# Tuning an antibody Fv against a VPA1267 family protein

The target was a VPA1267 family protein from Pseudomonadota: MANGRQLSRENFETFLVWMASKSDQDFQSLESRGVLSRTKVSRECGFSKSSLDQNPHIKKALRTLESELRDRGVLPSLVKRS

The starting Fv, with its heavy (H:) and light (L:) chains each numbered sequentially: VH: EVQLVESGGGLVQPGKSLKLSCEASGFPLGNHDMHWVRQAPGRGLESVAYIDEETGETKYADAVKGRFTVSRDNAKNLLFLQMNILKSEDTAMYYCARGESHFSYWGQGTMVTVSS VL: DIQMTQSPSSLPASLGDRVTINCQASQDIFQNLNWYQQKPGKAPKLLIYYANRLADGVPSRFSGSGSGRDSSFTISSLESEDIGSYYCQQSDEEPFTFGPGTKLEIK

Predicted structure:
Amino acid sequence: MANGRQLSRENFETFLVWMASKSDQDFQSLESRGVLSRTKVSRECGFSKSSLDQNPHIKKALRTLESELRDRGVLPSLVKRS
Amino acid sequence: EVQLVESGGGLVQPGKSLKLSCEASGFPLGNHDMHWVRQAPGRGLESVAYIDEETGETKYADAVKGRFTVSRDNAKNLLFLQMNILKSEDTAMYYCARGESHFSYWGQGTMVTVSS
Amino acid sequence: DIQMTQSPSSLPASLGDRVTINCQASQDIFQNLNWYQQKPGKAPKLLIYYANRLADGVPSRFSGSGSGRDSSFTISSLESEDIGSYYCQQSDEEPFTFGPGTKLEIK
Repeated sequence: MANGRQLSRENFETFLVWMASKSDQDFQSLESRGVLSRTKVSRECGFSKSSLDQNPHIKKALRTLESELRDRGVLPSLVKRS
Repeated sequence: EVQLVESGGGLVQPGKSLKLSCEASGFPLGNHDMHWVRQAPGRGLESVAYIDEETGETKYADAVKGRFTVSRDNAKNLLFLQMNILKSEDTAMYYCARGESHFSYWGQGTMVTVSS
Repeated sequence: DIQMTQSPSSLPASLGDRVTINCQASQDIFQNLNWYQQKPGKAPKLLIYYANRLADGVPSRFSGSGSGRDSSFTISSLESEDIGSYYCQQSDEEPFTFGPGTKLEIK
């Protein structure tokens, strides 16, 4: 029976496998308002949006991924309003 | 192109202070977690200091707590390491690095020598 | 701070050999484990992150595995340009601590 730490590990591992399966074109299709859609990401990973948002390992990995995608031009830069 | 360039190293006597700088280009420094990593001659890598991009929270290796302070000037795209009360064991090449989970970008390093 | 160990500390090997370096953490770090290569006089270069993912531009002869406390790094067929030092690094808790390093030498 998995405990909270074991579930957190399993969800993080699932997210990492999911991320590795995606092309830059796939990530572009997940874009919404300059970020990857958390709703689409959680659905594709097969766990709740709450599980995605509350997992500190996934949050860090997703921040890192978005940063790298912006460096490559896959996600748009955030444009400030004047 | 992402680049990091350290400066401010040199020869300094024990007990003195030195301030290192890291200039970032190709990205806004304030949007990324930043780190200082050092390497004593002939030795391994040692994480020294960390600053969180969102909160500005800092964390330090035990060996430097209370003596070193990391800070940044996001408007100038600069990261700093203020090193006080320097000891001979602080002698090392000092690198700045960018990354929330792994360091894809490193500077070339700046050498700090603490000797009488 | 999470303490990291590495074995072996020095590894003489012949060209074409399969080389394995082991890394252990003092606590469960999940898959938050990176591997770096360092050539003399150069900054470290990221090879592997999240235990088993190759960084961009890294040859497929490099691989990694592990979860929990134990991780390993493998070069499937050693080439002359692989000479250098190799470091594991945990990325679970800041500061992200490094292993003591493995010096890989061609004998």

Both structures and binding changes were computed rather than measured, reflecting a model's view of each variant's interface.

## The light chain at target Lys60 and His57

For the first change, L:Phe96Glu, the model expected binding to hold. The phenylalanine in CDR-L3 had only grazed target Lys60, whereas glutamate formed a salt bridge with it. That lysine already had a partner in L:Glu94, which may have left little for another acid to add.

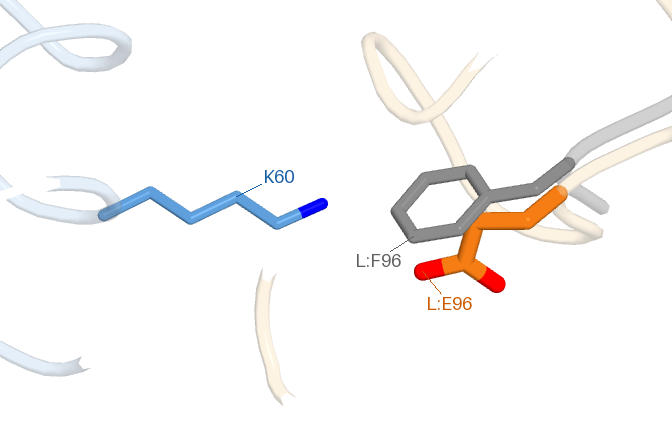
L:Phe96Glu beside target Lys60, with the old side chain in gray, the new one in orange and the target in blue. Each close-up shows one of several predicted models, with close polar atoms joined by dashes; the text follows the consensus of the predictions, so the two can differ.

L:Asn32Asp, in CDR-L1, was predicted to be neutral for binding. Aspartate is close to asparagine in shape, and it likewise rested against target Phe12 and hydrogen-bonded to target His57. The parent sequence, the best design so far, stayed as it was.

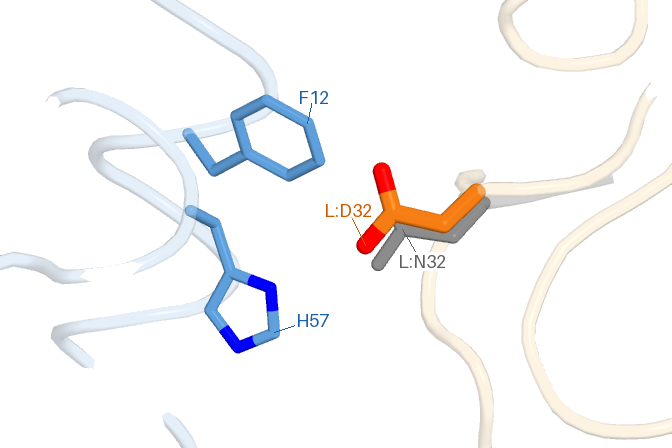
L:Asn32Asp with target Phe12 and His57.

## The base of CDR-H3 and target Asp71

H:Arg98Ser made for a worse predicted binder. The arginine had formed a salt bridge with target Asp71, which a short, neutral serine cannot do. The model could not place this variant reliably, however, so the cause of the decline remained uncertain.

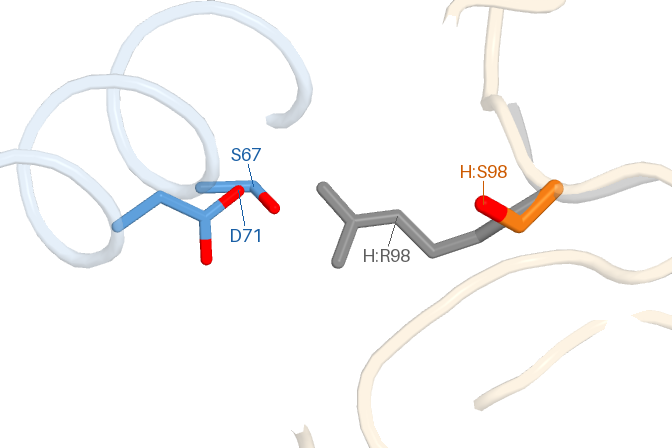
H:Arg98Ser overlaid on the parent's pose, with target Ser67 and Asp71.

For H:Arg98Leu, the model expected binding to fall sharply. Leucine also removed the charge facing target Asp71, and again no dependable complex emerged. There were thus no new contacts to explain why it fared worse than serine.

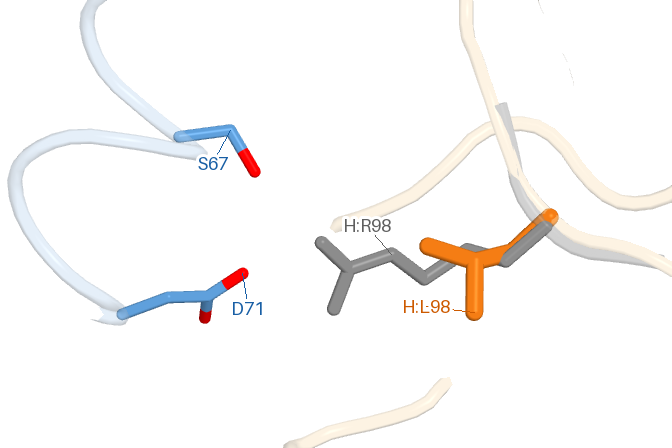
H:Arg98Leu overlaid on the parent's pose, with target Ser67 and Asp71.

## CDR-L2 and the hydrophobic patch

L:Tyr50Asp was predicted to be highly detrimental to binding. The tyrosine had lain across target Phe12, Leu16, Met19 and Ala61. The variant's placement was uncertain, but a small, charged side chain was probably a poor substitute for a broad ring on this nonpolar surface.

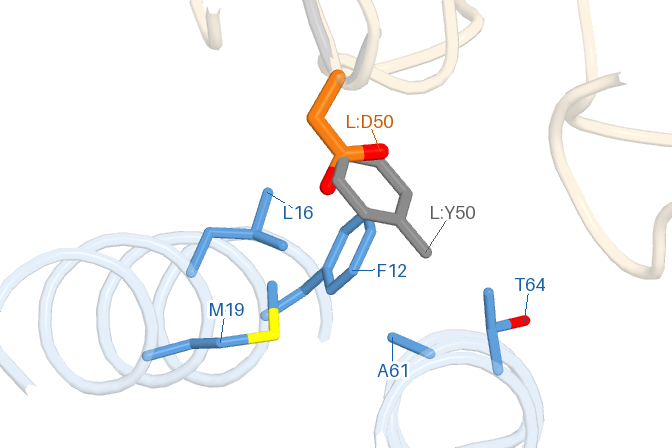
L:Tyr50Asp overlaid on the parent's pose, with target Phe12, Leu16, Met19, Ala61 and Thr64.

## The acidic residues of CDR-L1 and CDR-L3

L:Asp28Ser made for a worse binder in the model. The aspartate had formed salt bridges with target Arg5 and Arg9. Serine could not supply that charge, although without a trustworthy pose the decline could not be pinned on those bridges.

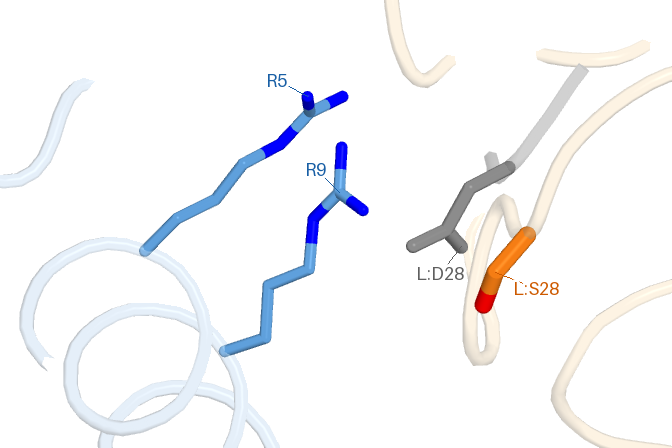
L:Asp28Ser with target Arg5 and Arg9.

For L:Asp28Ala, binding was expected to hold. Alanine gave up the same bridges and only brushed target Arg9, while L:Phe30 lost its packing against target Phe12. The bridges therefore seemed dispensable, and the contacts did not explain why alanine was tolerated when serine was not.

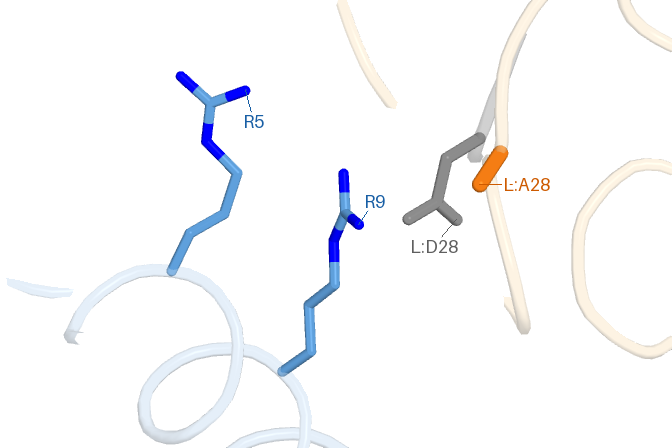
L:Asp28Ala with target Arg5 and Arg9.

L:Glu93Asp, in CDR-L3, was neutral for predicted binding. Glutamate had made no lasting contact, and the shorter acid only skimmed target Lys60. Next door, L:Asp92 gained a hydrogen bond to target His57, as it had in the earlier neutral trials. The starting design remained the parent sequence.

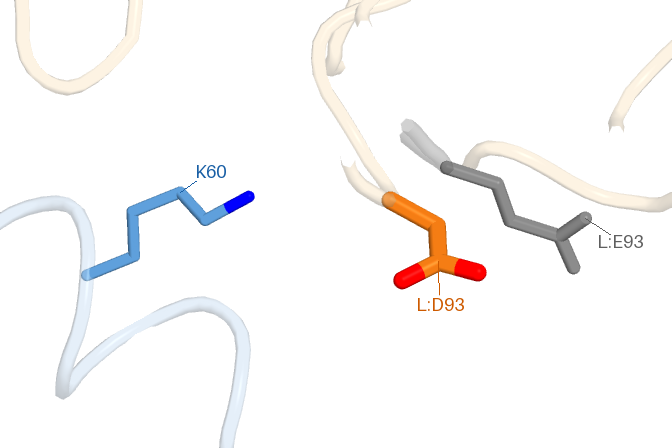
L:Glu93Asp with target Lys60.

## Around target Glu68, Asp71 and Arg72

H:Ser104Lys, in CDR-H3, made for a better predicted binder and entered the parent sequence. Serine had lightly touched target Glu68, and lysine found no steady partner. Farther away, H:Asn31 gained packing against target Lys80, and H:Glu53 a salt bridge to it. A positive charge near the target's acidic stretch may have helped, but no direct contact accounted for the gain.

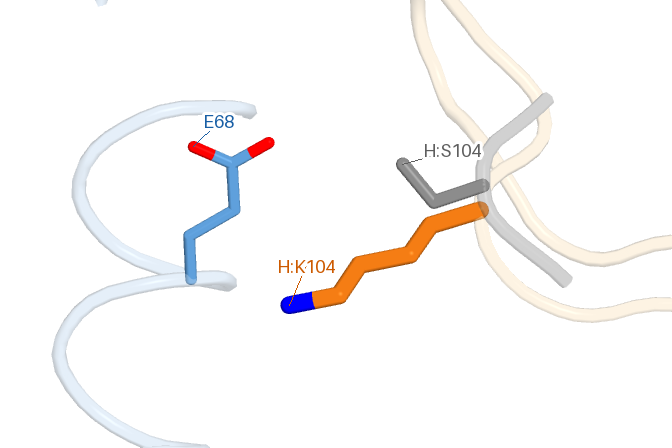
H:Ser104Lys with target Glu68.

For H:Arg98Ile, made on this new parent, the model expected binding to hold. Isoleucine made no stable contact, losing arginine's salt bridge to target Asp71 and hydrogen bond to target Ser67, while H:His32 picked up a hydrogen bond to that aspartate. Arginine was evidently not essential here, though it was retained. Since both the substitute and the parent differed from the earlier trials at this position, either could have explained the tolerance.

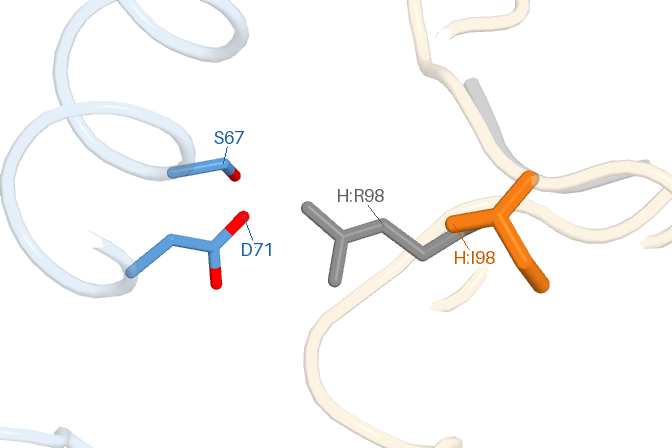
H:Arg98Ile with target Ser67 and Asp71.

L:Asp56His, in CDR-L2, was computed to be neutral for binding and was not kept. Aspartate had scarcely reached target Arg72, and histidine engaged nothing consistently, suggesting a position on the fringe of the interface.

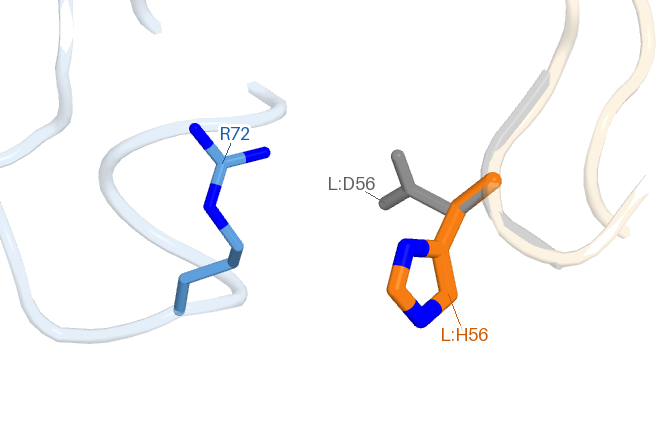
L:Asp56His with target Arg72.

## CDR-H1 and the target's C-terminal loop

H:Asn31Met made for a worse binder in the prediction. Asparagine had packed against target Lys80, whereas methionine made only glancing contact along target Leu78, Val79, Lys80 and Arg81. The salt bridge from H:Glu53 to target Lys80 also disappeared. A compact polar side chain may have suited this charged loop better than a long, greasy one.

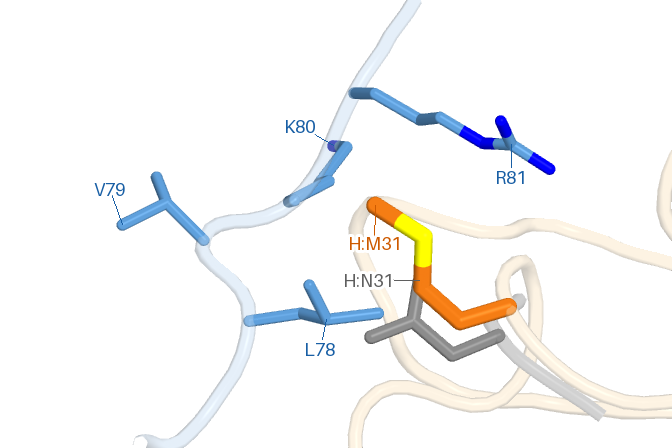
H:Asn31Met with target Leu78, Val79, Lys80 and Arg81.

## Along the target helix from His57 to Glu68

For H:Glu100Arg/L:Asn32Met/L:Asp56Gln, the model expected binding to rise, and all three changes joined the parent sequence. In CDR-H3, glutamate had only brushed the helix. Arginine lay against target Arg63, despite their like charges, and hydrogen-bonded to target Ser67. Meanwhile, target Arg63 traded a salt bridge with H:Asp33 for one with H:Glu54, and such nearby acids may have eased the repulsion.

L:Met32 kept the contact with target Phe12 and replaced the hydrogen bond to target His57 with packing, while L:Gln56 had no steady partner. Because the changes arrived together, none could be credited alone.

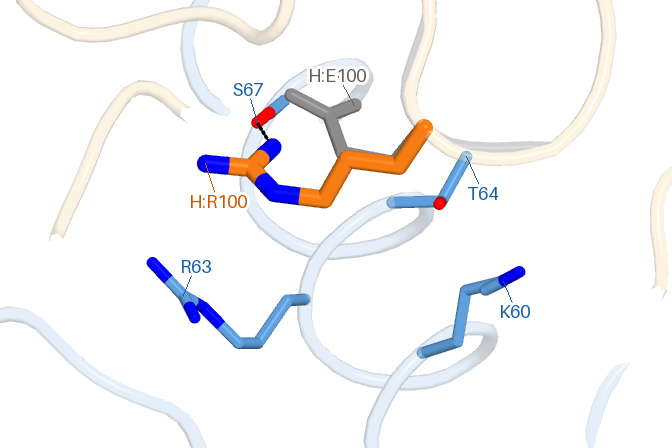
H:Glu100Arg with target Lys60, Arg63, Thr64 and Ser67.

L:Tyr50Leu was strongly detrimental to predicted binding. In this parent, tyrosine had covered target Leu16, Met19 and Ala61. Leucine kept the latter two and reached target Thr64, but lost Leu16. Heavy-chain contacts shifted too, including loss of the bridge from H:Glu53 to target Arg63. Together with the aspartate trial, this suggested that the patch needed tyrosine's size and shape as well as a nonpolar surface.

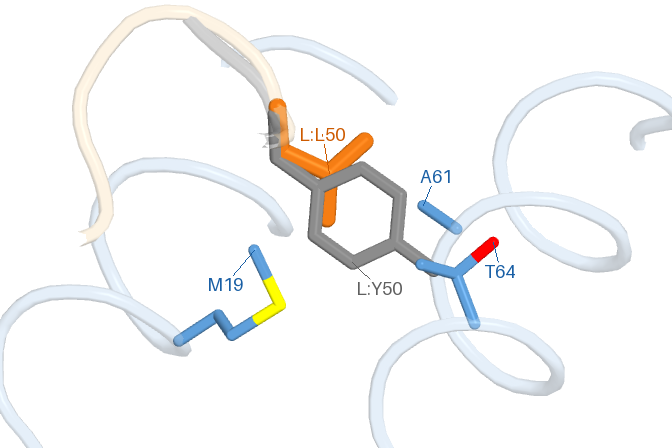
L:Tyr50Leu with target Met19, Ala61 and Thr64, with the parent overlaid on the variant's pose.

H:His102Tyr, in CDR-H3, made for a better predicted binder and was carried forward. Tyrosine preserved histidine's hydrogen bond to target Glu68 and added packing against target Thr64. Around it, H:Lys104 now formed a salt bridge with target Glu68, and H:Ser101 shifted its packing from target Lys60 to Thr64. The larger ring plausibly seated the loop more snugly on the helix.

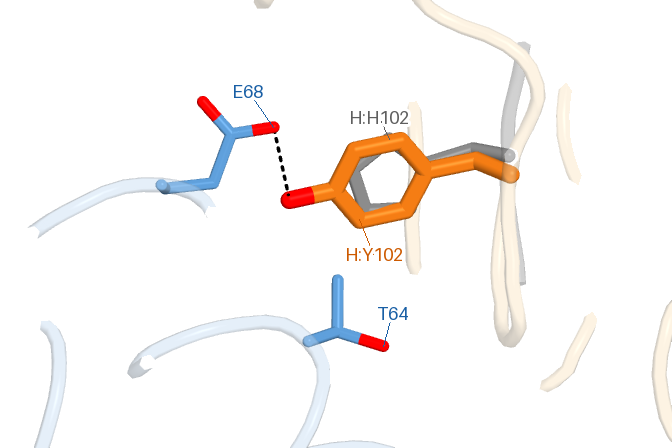
H:His102Tyr with target Thr64 and Glu68.

## The interface as a whole

The best design carried H:Glu100Arg/H:His102Tyr/H:Ser104Lys/L:Asn32Met/L:Asp56Gln. It was predicted to bind far better than the starting Fv, with a confidently modelled interface.

Its sequence was: VH: EVQLVESGGGLVQPGKSLKLSCEASGFPLGNHDMHWVRQAPGRGLESVAYIDEETGETKYADAVKGRFTVSRDNAKNLLFLQMNILKSEDTAMYYCARGRSYFKYWGQGTMVTVSS VL: DIQMTQSPSSLPASLGDRVTINCQASQDIFQMLNWYQQKPGKAPKLLIYYANRLAQGVPSRFSGSGSGRDSSFTISSLESEDIGSYYCQQSDEEPFTFGPGTKLEIK

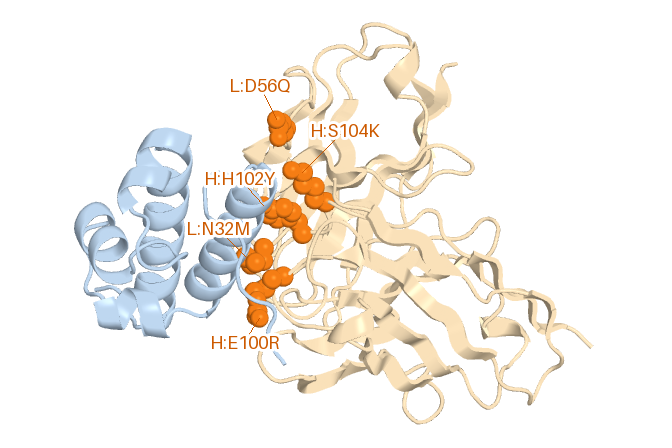
The whole final complex, with the target in pale blue, the binder in pale orange and the side chains that differ from the start as orange spheres.

The predictions favored tyrosines at two sites: L:Tyr50 across target Phe12, Leu16, Met19 and Ala61, and H:Tyr102 against target Thr64 and Glu68. Around them, the preferred design matched charges, with H:Lys104 and H:Arg98 facing target Glu68 and Asp71, H:Glu53 and H:Glu54 facing target Arg63, and L:Glu94 facing target Lys60. The long side chains of H:Arg100 and L:Met32 supplied packing, though they were favored only as part of a combined change.

The changes to avoid, by these predictions, were aspartate or leucine in place of L:Tyr50, methionine in place of the small, polar H:Asn31 and, at least in the starting design, serine or leucine at H:Arg98 and serine at L:Asp28. Salt bridges alone were a poor guide, since some came or went with no predicted effect. The model most clearly preferred aromatic rings fitted against the target's helices, with compatible polar groups around them.